Reading a nanobody interface through its substitutions

The target is the RRM domain of zebrafish tRNA selenocysteine 1-associated protein 1-like: TSLWMGDLDPYMDENFIKQAFSTMGETAFGVKIITHRVTGGSAGYCFVEMADEASVDRCVQRLNGKLVPGSNPPRKFKLNYATY

The starting binder is a nanobody: EVQLVESGGGVVQPGGSLRLSCAASGFTYSSYEMYWYRQAAGIERELIAYISSYGSADYVDSVKGRFTISRDNSENTMYLQMNSLRAEDTGLYYCARLDLSYYGRISPDSIYLHWGQGTLVTVSS

Predicted structure:
């Protein structure tokens, strides 16, 4: 069950994103950051694997617009539902 | 209605510079990450640059150090400064925005984009 997360900064890798969700009380089991297929830059979004639909709903409803822990400069979560 | 209008394309010699503009309307521009793509004849459009709503940028390797993406949220405009242009940079250049209003869930294999009409860049001697 997947969650879309957009508006990423380049430093926001899998470990950063997992830790950010953990700090907000949610467990991300996997993060797939979408990049150009050649060794190019990020497309600025990722898909986050969550435990179940309830977890996805909770994140979309509660985390959108809140501070991404560890972000500097301060960034807000931009989340939506996803099919992975 | 979402509109994206590119301008600034033209003919330039190798080593030259151009600055492309993308005028945006019909949405809250400052809330959206934006993209530049390009398309050479006979090839699929390729992503070349990304800019977050906050102004953080990233690039594909082939343009790093030569191209700079930027945005002016007060003017609803995105820019692509292209320096040290090469013949392989010739093509149609498009600005794009993700279509997050698509009904249903976003999928990694079905990302939808709003496109401009493109502006032609020709690098030739």
């Amino acid at each position: 069950t997947s969650l879309w997360m957009g508006d990423l900064d380049p430093y926001m890798d899998e470990n950063f994103i997992k830790q950010a969700f953990s700090t907000m009380g949610e467990t991300a089991f996997g993060v797939k950051i979408i990049t150009h297929r050649v060794t190019g830059g990020s497309a600025g979004y990722c898909f986050v694997e969550m435990a179940d639909e309830a977890s996805v709903d909770r994140c979309v409803q509660r985390l959108n617009g809140k501070l991404v822990p560890g972000s500097n400069p301060p960034r807000k979560f931009k989340l939506n539902y996803a099919t992975y | 209605e979402v509109q994206l209008v590119e301008s600034g394309g033209g003919v330039v010699q190798p080593g030259g510079s151009l600055r492309l503009s993308c005028a945006a309307s019909g949405f809250t521009y400052s809330s959206y990450e934006m993209y530049w793509y390009r398309q050479a004849a006979g090839i699929e459009r390729e992503l070349i640059a990304y800019i977050s709503s906050y102004g953080s940028a990233d690039y594909v390797d082939s343009v790093k150090g030569r191209f700079t993406i930027s945005r002016d949220n007060s003017e609803n405009t995105m820019y692509l400064q292209m320096n040290s242009l090469r013949a392989e940079d010739t093509g149609l250049y498009y600005c794009a925005r993700l279509d997050l209003s698509y009904y249903g869930r976003i999928s990694p294999d079905s990302i939808y984009l709003h496109w401009g009409q493109g502006t032609l860049v020709t690098v030739s001697s």

Numbering runs sequentially along each chain, without an antibody scheme. All structures and outcomes here are computational predictions, and none has been measured.

The site spans the target's sheet and neighboring loops. The binder's CDR3 covers target W4, Y45 and F47, while CDR1 and CDR2 meet target loops around D7, A43 and K78. Each trial modifies the working design, the best so far.

Q: What happens with E33H in the binder's CDR1?

A: It ranks lower. Binder E33 forms a salt bridge with target K78 and hydrogen-bonds to the backbone of target D7, despite lying near that residue's negative charge. Histidine yields no reliable pose, so its contacts are unknown.

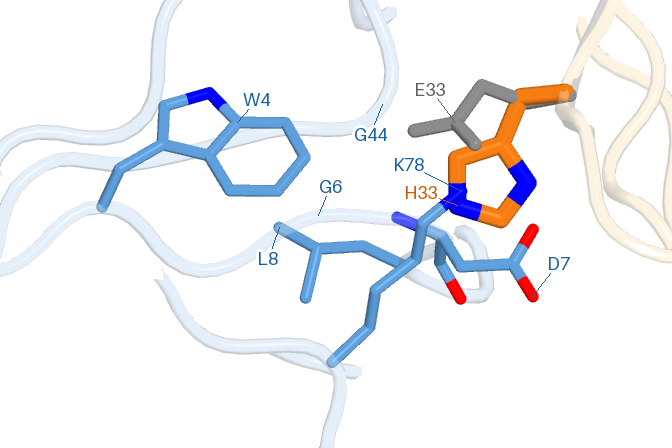
E33H is overlaid on the earlier pose, with the old side chain gray, the new one orange and target residues, including D7 and K78, blue. Here and below, any dashes link polar atoms that lie close in one sampled model; the text goes by what most predictions agree on, which may be fewer bonds.

Q: How does Y54E in CDR2 fare?

A: It is inferior by the score, and its placement is uncertain. Binder Y54 rests against target D7 and R75 and hydrogen-bonds to the K76 backbone. Glutamate lacks the ring's packing surface and may repel D7.

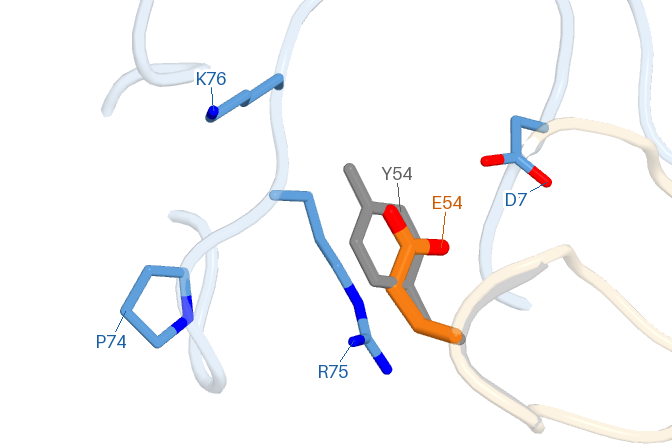
Y54E is overlaid on the earlier pose beside target D7, R75 and K76.

Q: What does L100F do in CDR3?

A: The ranking is essentially unchanged, so leucine stays. Phenylalanine retains the contact with target W4 and reaches N80, while other binder residues gain packing against target W4 and Y45. Extra contacts need not mean a better design.

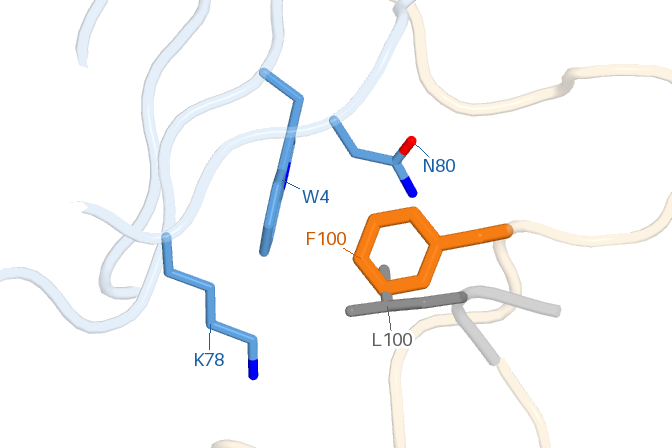
L100F is shown with target W4, K78 and N80.

Q: What about S31D in CDR1?

A: It is expected to enhance affinity and enters the working design. Both residues hydrogen-bond to target K78 through their backbone, so the contacts do not explain the gain. Longer-range attraction between aspartate and that lysine is one possibility.

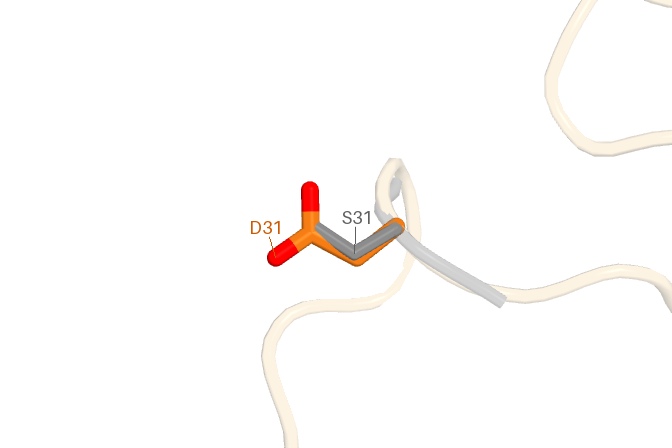
S31D is shown with no target residue near enough to draw.

Q: How does S52K/Y54H in CDR2 compare?

A: It ranks far lower, with no dependable pose. Binder S52 and Y54 both lie against target D7. Lysine might complement that acid but may be too large here, and histidine offers a smaller ring. Their effects cannot be separated.

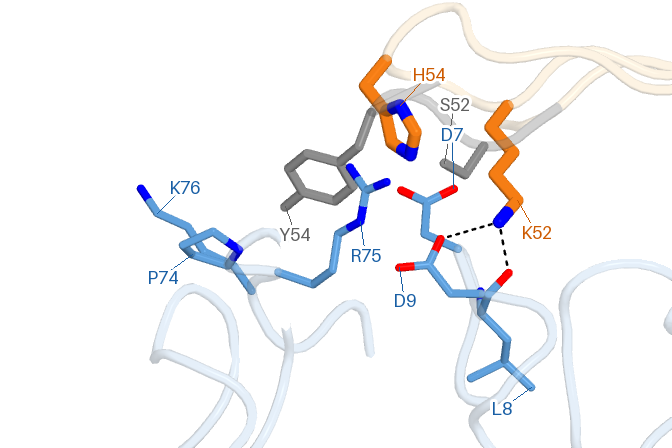
S52K/Y54H is shown with target D7, D9, R75 and K76.

Q: What does L100F do now that binder D31 is present?

A: It is computed to be unfavorable. Either side chain touches target W4, and binder E33 and L98 now do too. However, binder R105 loses its salt bridge to target E53, and binder D58 and I106 lose contact with target P10 and N80, respectively. The ring may shift the interface, and it helps in neither background.

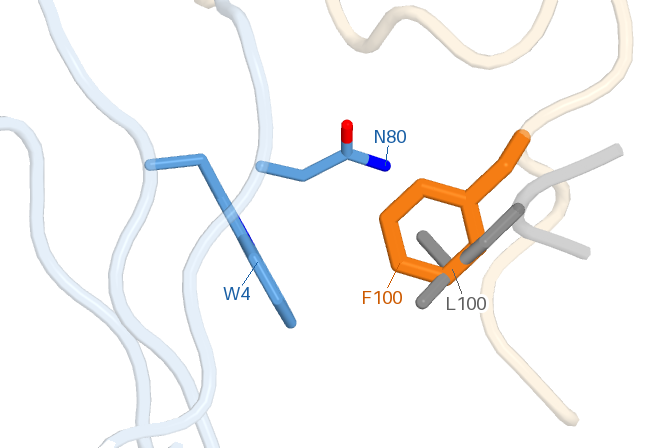
L100F is shown beside target W4 and N80.

Q: What follows from Y35F in CDR1?

A: It is predicted to destabilize the complex greatly, leaving the pose unresolved. Binder Y35 lies against target A43 and hydrogen-bonds to its backbone. Phenylalanine lacks only the hydroxyl, suggesting that this bond matters.

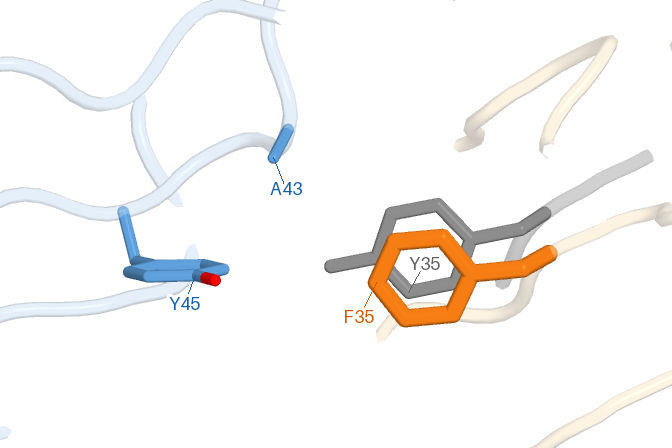
Y35F is shown with target A43 and Y45.

Q: How does R105K in CDR3 fare?

A: It is expected to reduce affinity. Arginine pairs with target E53 and lies along Y81 and A82. Lysine touches target A82 and T83 without forming the salt bridge, and new packing elsewhere does not compensate. Arginine's reach and flat tip may matter beyond its charge.

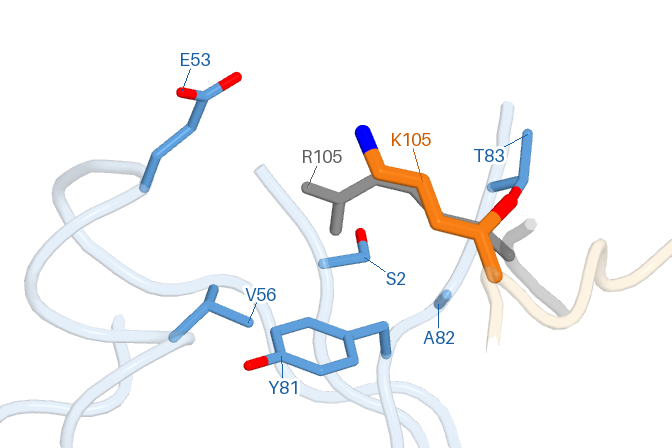
R105K is shown with target E53, Y81, A82 and T83.

Q: What is the effect of E33N?

A: It is far inferior by the score and cannot be placed reliably. Asparagine removes the charge near target D7 and K78 but also shortens the side chain, perhaps leaving the D7 backbone out of reach.

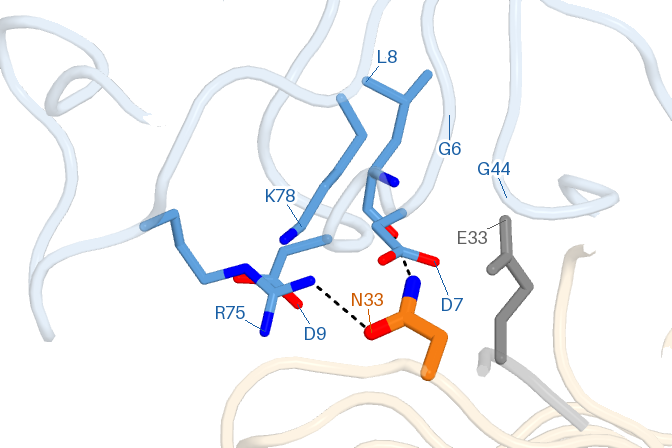
E33N is shown with target D7, G44 and K78.

Q: What happens with S56T/I111L, in CDR2 and CDR3?

A: The pair ranks lower. Threonine preserves hydrogen bonds to target D9 and R75 and adds packing against D9 and P10, while leucine still meets target Y45. The cost may lie elsewhere, since binder E33 loses its bond to target D7 and binder D58 leaves target P10. Neither substitution is tested alone.

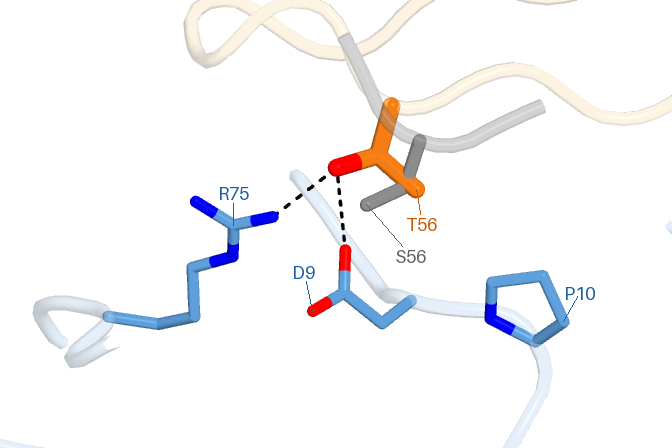
S56T is shown with target D9, P10 and R75.

Q: How does Y54K compare?

A: It is computed to be unfavorable. Lysine still touches target R75 but gives up the D7 packing and K76 backbone bond, and binder Y35 loses its packing against target A43. With both charges faring poorly at binder position 54, tyrosine's ring and hydroxyl seem the better fit.

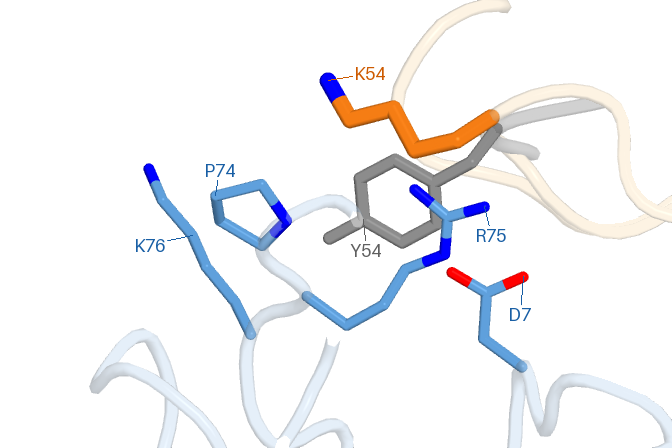
Y54K is shown with target D7, R75 and K76.

Q: What does E33R do?

A: It ranks far lower, and no trustworthy pose emerges. Arginine could in principle pair with target D7, but it may crowd the loop backbone and repel target K78.

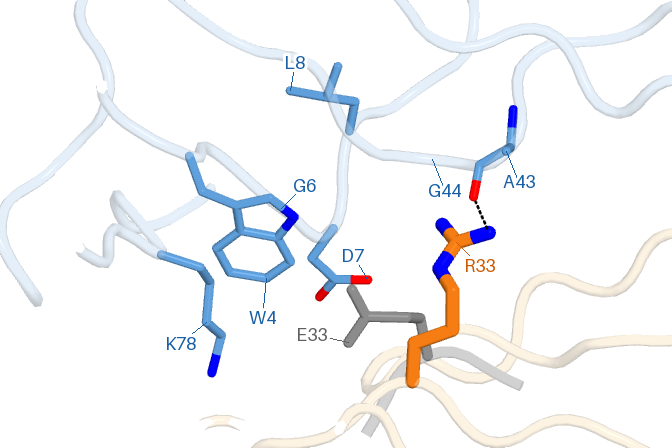
E33R is shown with target D7, A43, G44 and K78.

Q: How does Y35R/L98V, in CDR1 and CDR3, fare?

A: The pair is expected to reduce affinity sharply, and the binder's position becomes uncertain. In the working design, binder Y35 bonds to the target A43 backbone and binder L98 rests against target Y45. Flexible arginine may not reproduce the geometry of the tyrosine hydroxyl, and valine may be too short to reach Y45. The loss cannot be assigned to either substitution.

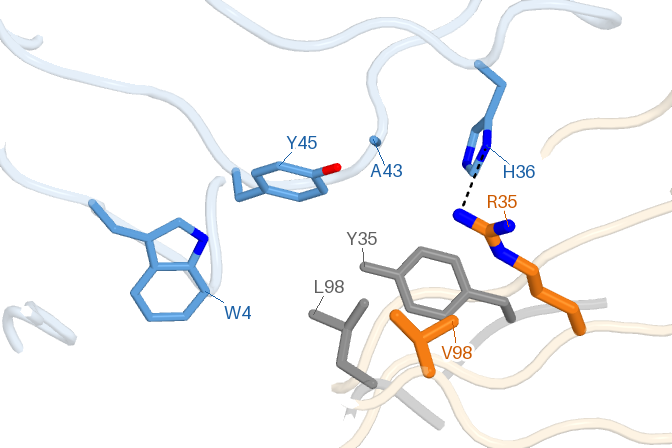
Y35R/L98V is shown with target W4, H36, A43 and Y45.

Q: What follows from E33Q?

A: It is predicted to stabilize the complex and joins S31D in the working design. Glutamine keeps the bond to the target D7 backbone and adds bonds to those of A43 and G44. The gain comes despite losing the salt bridge to target K78 and the one between binder R105 and target E53. Unlike histidine, asparagine or arginine, glutamine matches glutamate's shape, which probably positions its amide to donate hydrogen bonds without repelling D7.

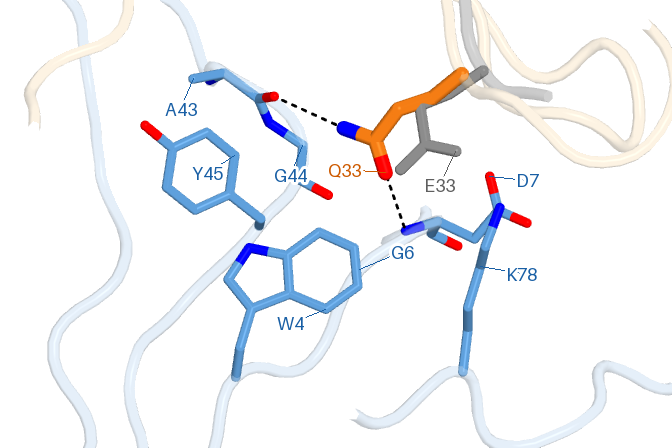
E33Q is shown with target D7, A43, G44 and K78.

Q: What is the effect of Y50F in CDR2?

A: By the score, it is far inferior, and no reliable pose is found. Binder Y50 lies over target A43 and G44 and hydrogen-bonds to the backbone of target L8. As at binder position 35, keeping the ring is not enough, which suggests that the hydroxyl anchors the binder to the target's main chain.

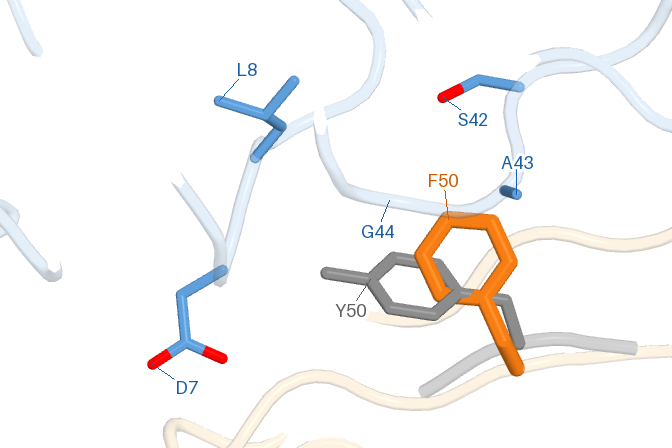
Y50F is shown with target L8, A43 and G44.

Q: What happens with Y32R/Y103G, in CDR1 and CDR3?

A: The pair ranks higher, and both substitutions enter the working design. Binder Y32 only grazes target K78, while Y103 and both replacements have no consistent contact with the target. The new contacts arise in the framework: binder Y37 meets target H36, binder E46 meets target T39, and the backbone of binder L47 hydrogen-bonds to that same threonine. Altered loop shape may let the nanobody settle differently, but the local contacts do not explain the gain, and neither substitution can be credited alone.

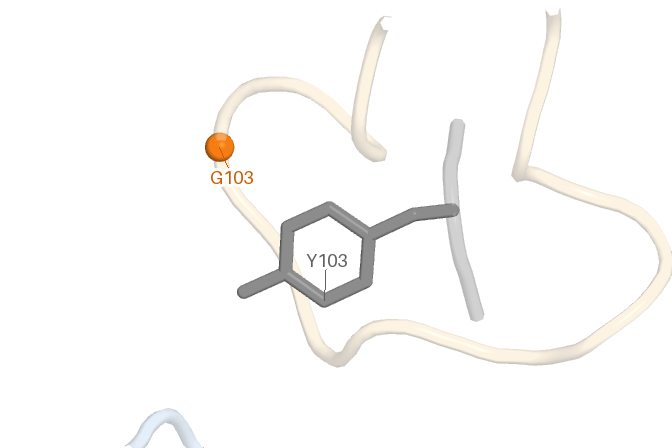
Y103G is shown with the old binder overlaid on the new pose and no target residue near enough to draw.

Q: How does Y50W/S53L in CDR2 compare?

A: It is computed to be strongly unfavorable, with its placement in doubt. Binder Y50 bonds to the target L8 backbone, and binder S53 bonds to target D7 through both backbone and side chain. The pair removes both hydroxyls and adds bulk, so lost bonds or crowding at either position could be responsible.

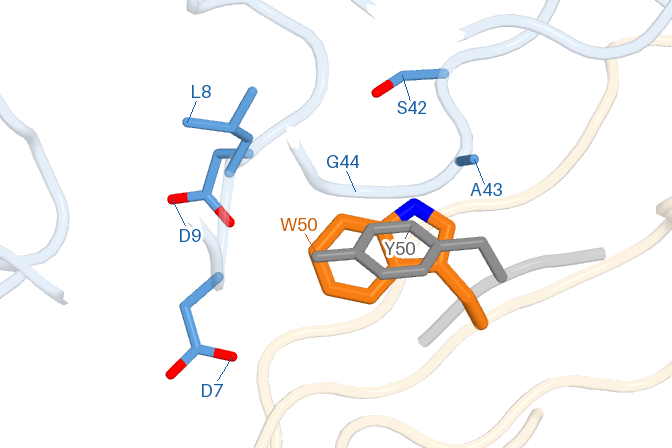
Y50W is shown with target D7, L8, A43 and G44.

The best design overall carries S31D/Y32R/E33Q/Y103G: EVQLVESGGGVVQPGGSLRLSCAASGFTYSDRQMYWYRQAAGIERELIAYISSYGSADYVDSVKGRFTISRDNSENTMYLQMNSLRAEDTGLYYCARLDLSYGGRISPDSIYLHWGQGTLVTVSS

It ranks far higher than the starting nanobody, and its interface is predicted with confidence. The salt bridge between binder R105 and target E53 is present again in this model.

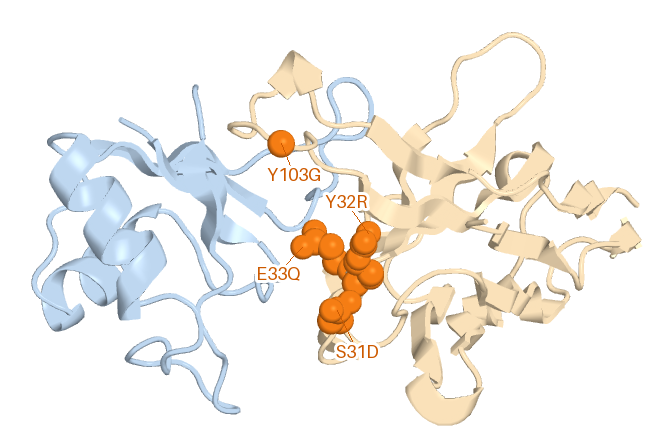
The final complex is shown with the target pale blue, the binder pale orange and the side chains that differ from the start as orange spheres.

Against this target, the predictions favor well-placed hydrogen bonds to loop backbones. Tyrosines at binder positions 35, 50 and 54 reach target A43, L8 and K76, respectively, and glutamine at binder position 33 links target D7, A43 and G44. Aspartate is preferred over serine at binder position 31, near target K78, and binder R32 and G103 are supported as a pair. The best model keeps small serines at binder positions 52, 53 and 56 beside target D7 and D9. Its nonpolar L98, L100, I106, P108 and I111 cover target W4, Y45 and F47, and arginine at binder position 105 suits target E53 better than lysine does.

The predictions disfavor removing the hydroxyl at binder position 35 or 50, putting a charge at 54, or departing from the shape of glutamate and glutamine at 33. Added bulk in CDR2, tried only in paired substitutions, also fares poorly, and phenylalanine at binder position 100 brings no benefit.